An arginine on a strand of the target, an NAD-dependent epimerase/dehydratase family protein from Mycobacteriaceae, lay where a strand and a helix of a 91-residue minibinder converged.

Target sequence: MKITVVGATGQIGSRVVSLLIADGHDVVAASLSSGANVLTGEGLVDALTGSAVVIDVVNSPSFEDGPVMDFFTASARNLVDAAKATGVGHYVALSIVGADGLPESGYMRAKVAQEKIIVGSGLPYTIVRARRSFRSSRRRSPTRSWLATRYACPMPGSS

Starting binder: EISFKEIEKKMLKIIKEFLKDNDKIEIELFIKNKEKVRFYYENENGEINYKEIEFKVEEEEEEEEDDKEESKIFYFIITKALIIILKFILN

In silico complex, binder last:
Amino acid sequence: MKITVVGATGQIGSRVVSLLIADGHDVVAASLSSGANVLTGEGLVDALTGSAVVIDVVNSPSFEDGPVMDFFTASARNLVDAAKATGVGHYVALSIVGADGLPESGYMRAKVAQEKIIVGSGLPYTIVRARRSFRSSRRRSPTRSWLATRYACPMPGSS
Amino acid sequence: EISFKEIEKKMLKIIKEFLKDNDKIEIELFIKNKEKVRFYYENENGEINYKEIEFKVEEEEEEEEDDKEESKIFYFIITKALIIILKFILN
């Protein structure tokens, strides 16, 4: 099975690529240096052609509110479009725990926008939100509402 | 000596169980208090629960940690989670 990793030169992406190659997968390590530009869409169809799965671990080069929003929304739209055009069967994305609970952060707003584009794409997807916490005395995750409200359907069986 | 392999094995069980009915996984790594990772999920009743793995990834007791060492643990956990998810998708 062929797998495309986008953001392949970053901390997570490079590790994922190395382990997938070691496991014997056919891996496309897509990054700006390989000719895949998520902002413009150039090279994305070539990077995704023949791949069963895309693993999206891109990171913005800027943390300024406007540019970071533009980056994550453009990259998500361009990757979703390329994934649909090439027939990629599953879209895996890395996001951040608590992103929807920090509306004053432009970066976190951009991550939420990225997630919404993927979720609304019609592609099969998996989103992994991750974070590090230095204060383990707090037992609640800020994203408990993300799981509860987003997937809360009227459910019988509250015991 | 084999603590990373035990972490991977436990993560495999947890993530495979979660991915049966979930498209979203939240992973929170706790460092500097108890070294553990929590996986949050919504059960059949709509309640948010979690499972966790407590671990020791360093063998030296007097070693002072810096941000780069903690980042390596974080990157290891996230990378392995993505690999496990991929194996589930491809099967």

That arginine was R132. The binder's first strand paired with the target segment from I127 to S133, while its second helix ran from R132 across I12, V16 and L20. All structures and binding outcomes here were computed predictions, not measurements. Each round made one mutation in the template, the best binder up to that point.

## Round 1: I25D

Binder I25 formed backbone hydrogen bonds with target I127 and R129. For the I25D variant, predicted affinity fell sharply, and no reliable pose emerged. Aspartate, charged and a poor strand former, probably unsettled the pairing.

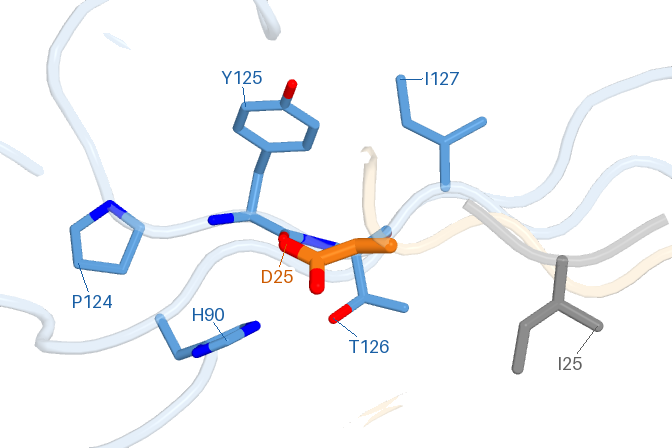
I25D laid onto the template's pose, with the old side chain gray, the new one orange, and target Y125, T126 and I127 blue. Each close-up shows one of several predicted models, with close polar atoms joined by dashes; some don't hold up in repeat predictions, and the text doesn't count them.

## Round 2: I25V

Valine was next placed at the same strand-pairing position. With I25V, modelled binding stayed about where it was. The backbone bonds moved to target Y125 and I127, and binder I27 lost its bond to target R131. A branched hydrophobic residue apparently sustained the pairing, though with altered partners.

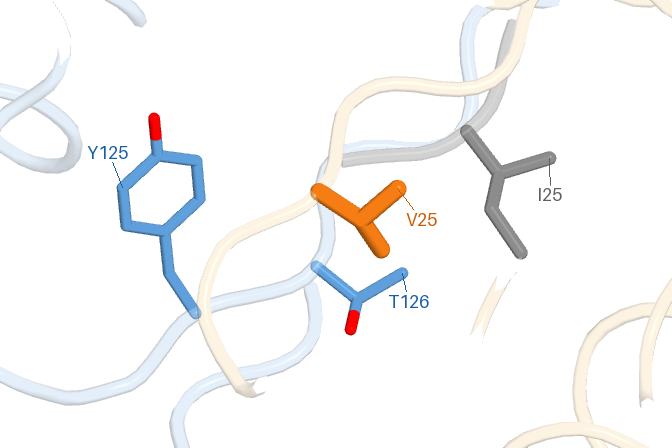
I25V beside target Y125 and T126, with the old binder laid onto the new pose.

## Round 3: I48L

I48, on the binder's third strand, rested against target L147. Compared with the template, I48L produced equivalent predicted binding. The pose shifted and leucine only grazed target R139, suggesting that the original contact was dispensable.

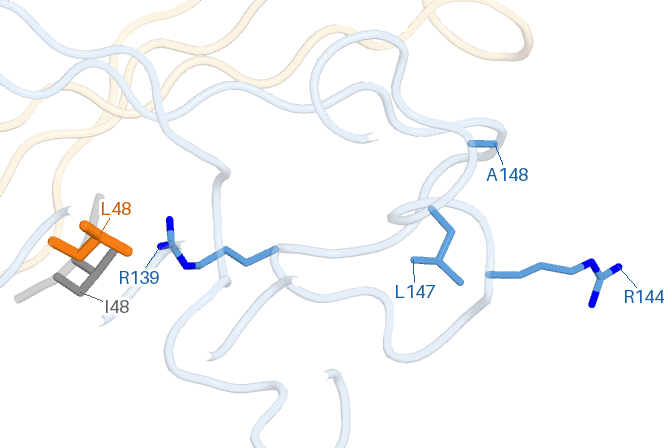
I48L with target R139, R144 and L147.

## Round 4: L90Q

Near the end of the binder's second helix, L90 touched target M1. The L90Q complex was predicted to hold less tightly than the template's. Glutamine merely brushed target M1 and H25, and binder K80 and L86 lost target L19 and I3, respectively. Reduced nonpolar packing probably outweighed a new salt bridge from binder E70 to target R132.

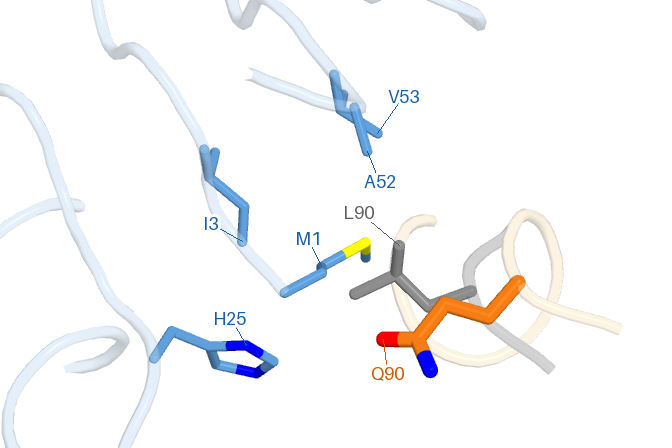
L90Q with target M1, I3 and H25.

## Round 5: E28Q

Binder E28, on the first strand, formed a salt bridge with target R131 and touched S133. Taken on its own, E28Q appeared neutral for computed binding. Glutamine lay against target R129, and binder L90 reached target V53, perhaps offsetting the lost charge pair.

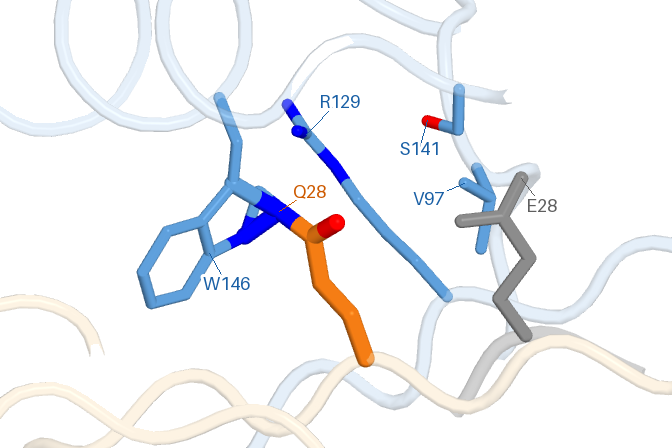
E28Q near target V97 and R129, with the old binder laid onto the new pose.

## Round 6: L82R

The binder's helical L82 leaned on target V16. L82R worsened predicted binding greatly and left no dependable pose. This nonpolar surface likely offered little compensation for stripping water from a charged group.

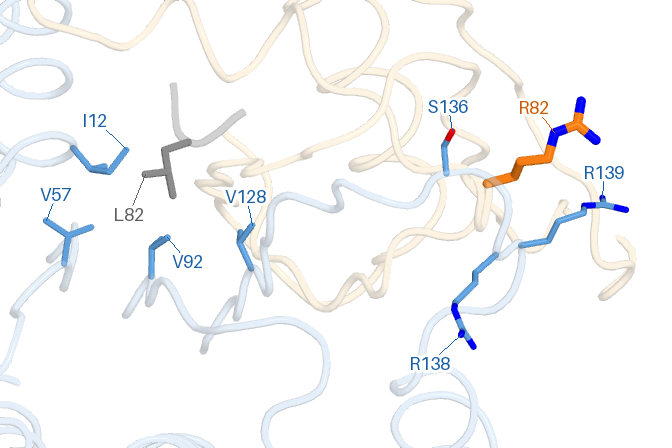
L82R laid onto the template's pose, with target I12, V92 and V128.

## Round 7: L82K

Lysine then replaced the same leucine facing target V16. For L82K, predicted affinity dropped far below the template's, again without a credible pose. The shared result pointed to buried charge and lost leucine packing more than to arginine's particular shape.

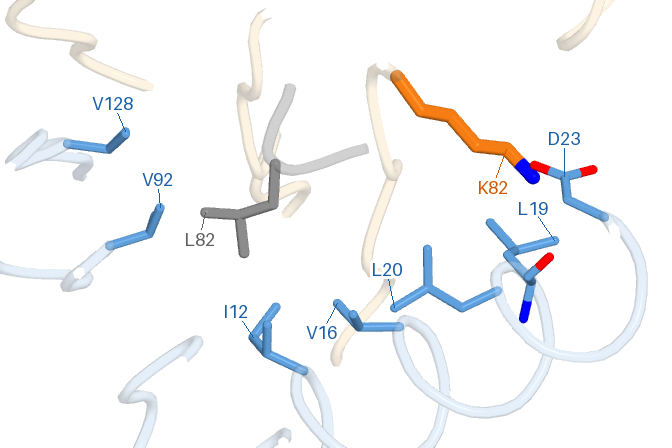
L82K laid onto the template's pose, with target V16, L20 and V128.

## Round 8: K24Q

K24, at the start of the binder's first strand, lay against target W146. With K24Q, modelled binding got worse. Glutamine made only glancing contact with target V119, I127 and R129. Lysine's long, positively tipped chain may have better suited the aromatic ring.

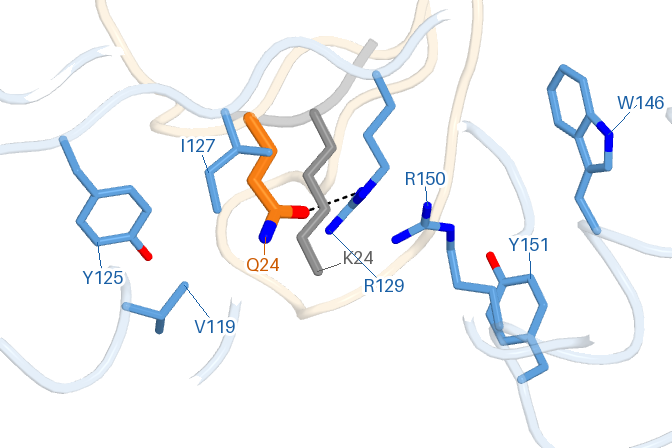
K24Q with target V119, I127, R129 and W146.

## Round 9: I83V

The binder's helical I83 sat among target V16, L19 and L20. I83V gave predicted binding comparable to the template's. The shorter valine kept L19 and L20 but lost V16, while binder T79 gained contact with L19, possibly making up the difference.

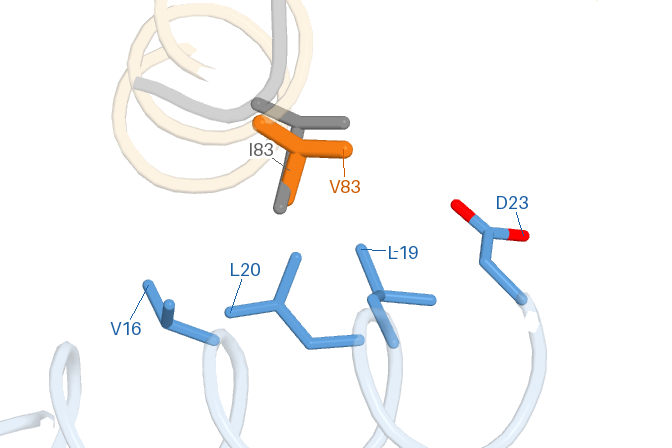
I83V with target V16, L19 and L20.

## Round 10: K24E

This mutation reversed the charge of binder K24, the neighbor of target W146. The K24E variant was predicted to bind less tightly than the template. Glutamate met target Y125 in a shifted pose. Binder I27 gained a backbone bond to target I127 and E28 a salt bridge to R129, but binder I25 lost its bond to R129, and packing against target V128 and W146 diminished. The rearranged strand seemed a poorer fit.

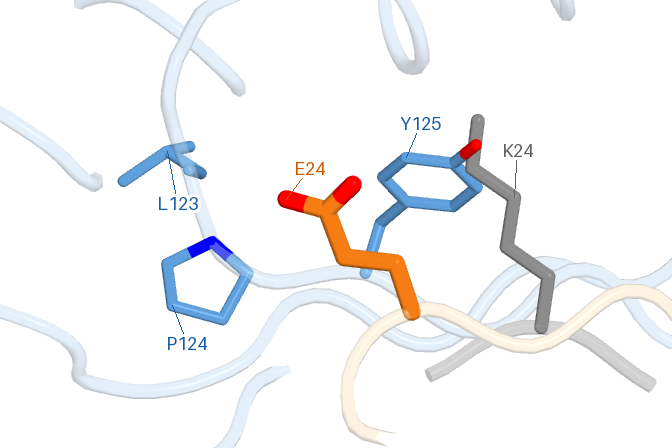
K24E near target P124 and Y125, with the old binder laid onto the new pose.

## Round 11: K24D

Aspartate, a shorter acid, next replaced the lysine beside target W146. By itself, K24D appeared to disfavor computed binding strongly, and no pose could be trusted. Like glutamine and glutamate, it removed lysine's reach and positive charge; its poor fit to strands may have added to the cost.

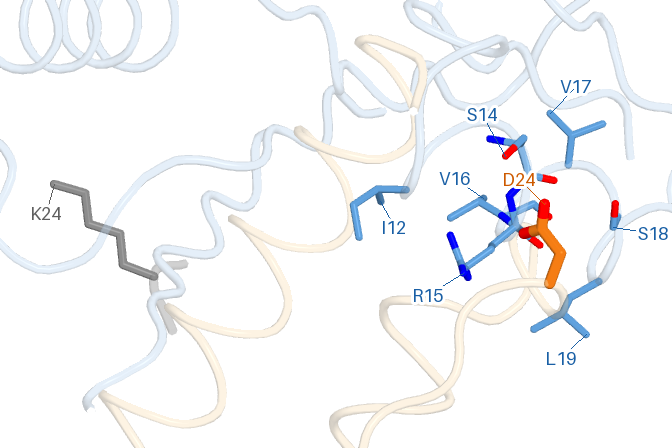
K24D laid onto the template's pose, with target R15, V16 and L19.

## Round 12: K34N

K34, in a binder loop, had no persistent target contact. K34N tended to leave predicted binding alone. Asparagine found no steady partner either, and the starting design remained the template.

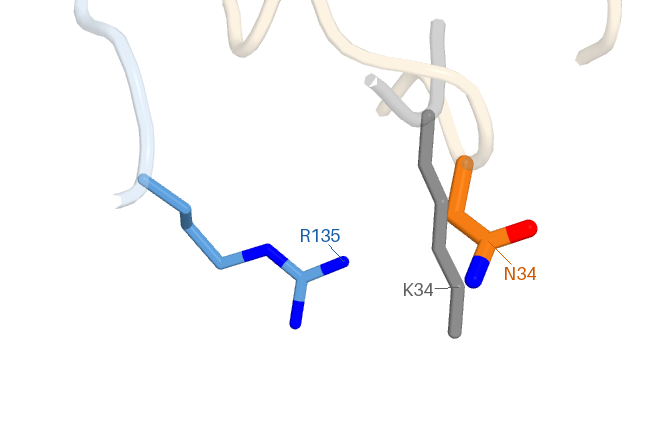
K34N with target R135.

## Round 13: D23K

Binder D23, in the loop before the first strand, touched target Y125 and shared a backbone hydrogen bond with I127. For the D23K variant, predicted affinity rose, and it became the template. Lysine retained both contacts, so they did not explain the gain, although its longer chain or positive charge may have suited the tyrosine ring.

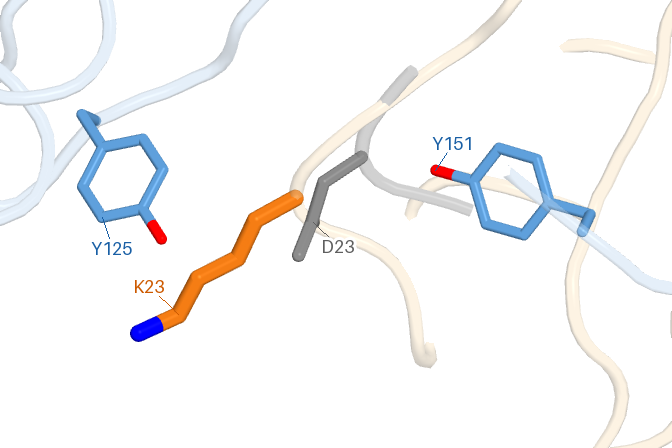
D23K with target Y125 and Y151.

## Round 14: I78T

The binder's helical I78 nestled against target I12, L94 and A130. With I78T, modelled binding weakened. Threonine kept I12 and L94 but lost A130, probably being too small and polar for this hydrophobic patch.

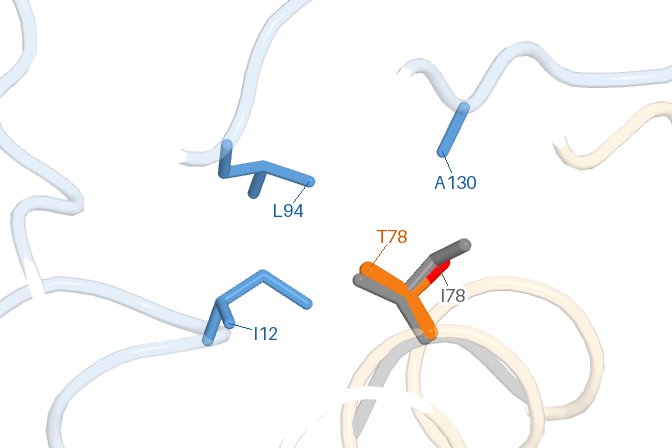
I78T with target I12, L94 and A130.

## Round 15: E65L

E65, early in the binder's second helix, made no lasting contact with the target. E65L produced much the same predicted binding as the template. Leucine was likewise unengaged, presumably having no target surface to cover.

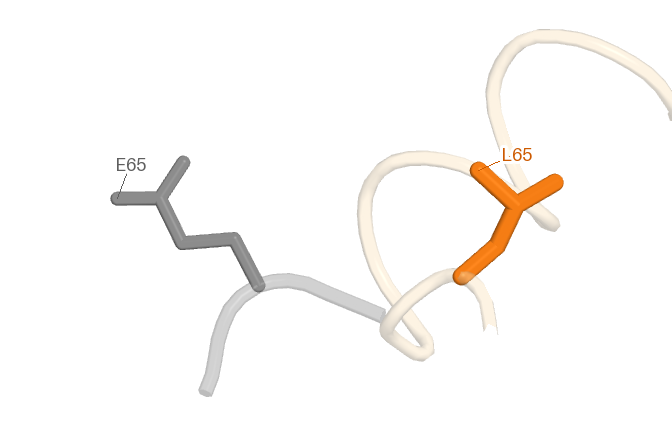
E65L, with the old binder laid onto the new pose and no target residue near enough to draw.

## Round 16: I31F

In the template, binder I31, in the loop after the first strand, only skimmed target F134. The I31F variant was predicted to bind more tightly and became the template, retaining D23K. Phenylalanine settled against target R132, plausibly because an aromatic face pairs well with arginine's flat, positive group.

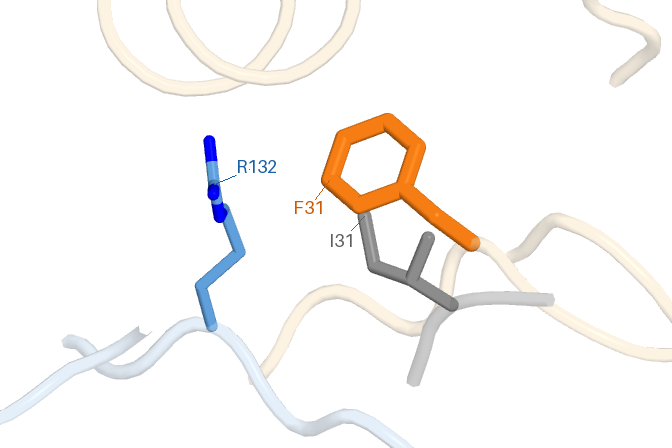
I31F with target R132.

## Round 17: S71R

The binder's helical S71 was hydrogen-bonded to target R132. On its own, S71R appeared to make little difference to computed binding and was not kept. It brought a like charge near R132, a cost perhaps balanced by a new salt bridge between binder K24 and target E115.

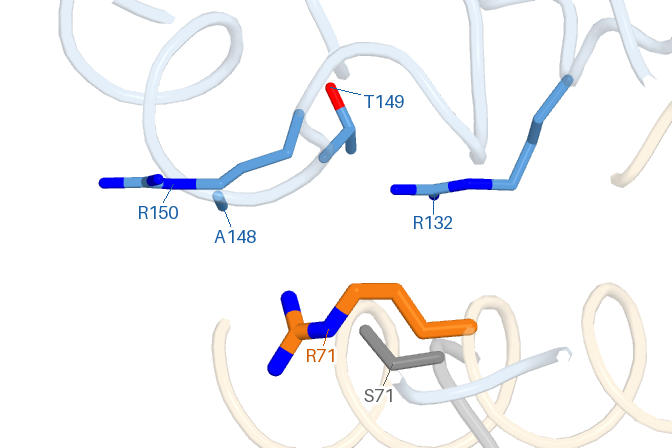
S71R with target R132 and R150.

## Round 18: F31V

Valine replaced binder F31, which lay against target R132. F31V tended to worsen predicted binding. Valine formed a backbone hydrogen bond with target S133 and touched F134, but gave up R132. Like isoleucine before it, this branched aliphatic residue apparently could not match the ring.

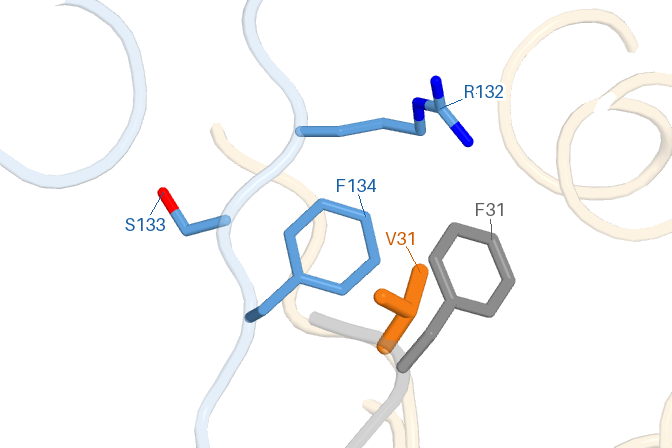
F31V with target R132, S133 and F134.

## What the target favored

The best design carried D23K and I31F, and its predicted binding was far better than that of the start.

Final binder: EISFKEIEKKMLKIIKEFLKDNKKIEIELFFKNKEKVRFYYENENGEINYKEIEFKVEEEEEEEEDDKEESKIFYFIITKALIIILKFILN

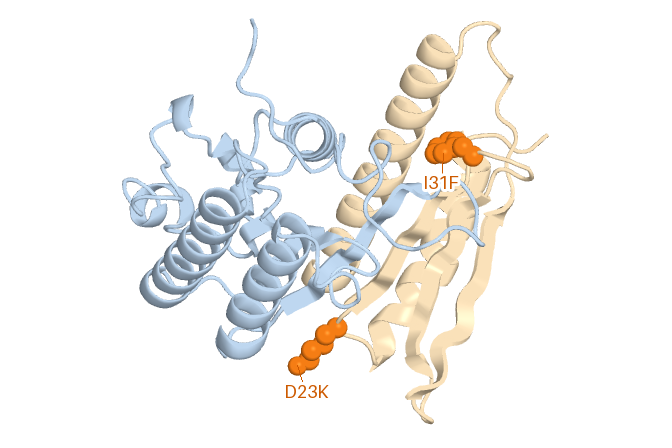
The final complex, with the target pale blue, the binder pale orange, and the D23K and I31F side chains as orange spheres.

The predictions favored a binder that paired its backbone, from residue 23 to 29, with target I127 through S133. Lysine was preferred to aspartate at binder position 23, and to glutamine or either acid at 24. Position 25 accepted isoleucine or valine but not aspartate, whereas the charge at 28 was dispensable. At 31, an aromatic ring facing target R132 outperformed branched aliphatic side chains.

Along the binder's helix, the predictions favored hydrophobic side chains at 78, 82 and 90, covering target I12, L94, V16 and M1, with valine tolerated at 83. Binder F74, Y75 and L86 also lined the interface but were never varied. The changes to avoid were polar residues at 78 or 90 and, above all, a positive charge at 82 or aspartate at 24 or 25.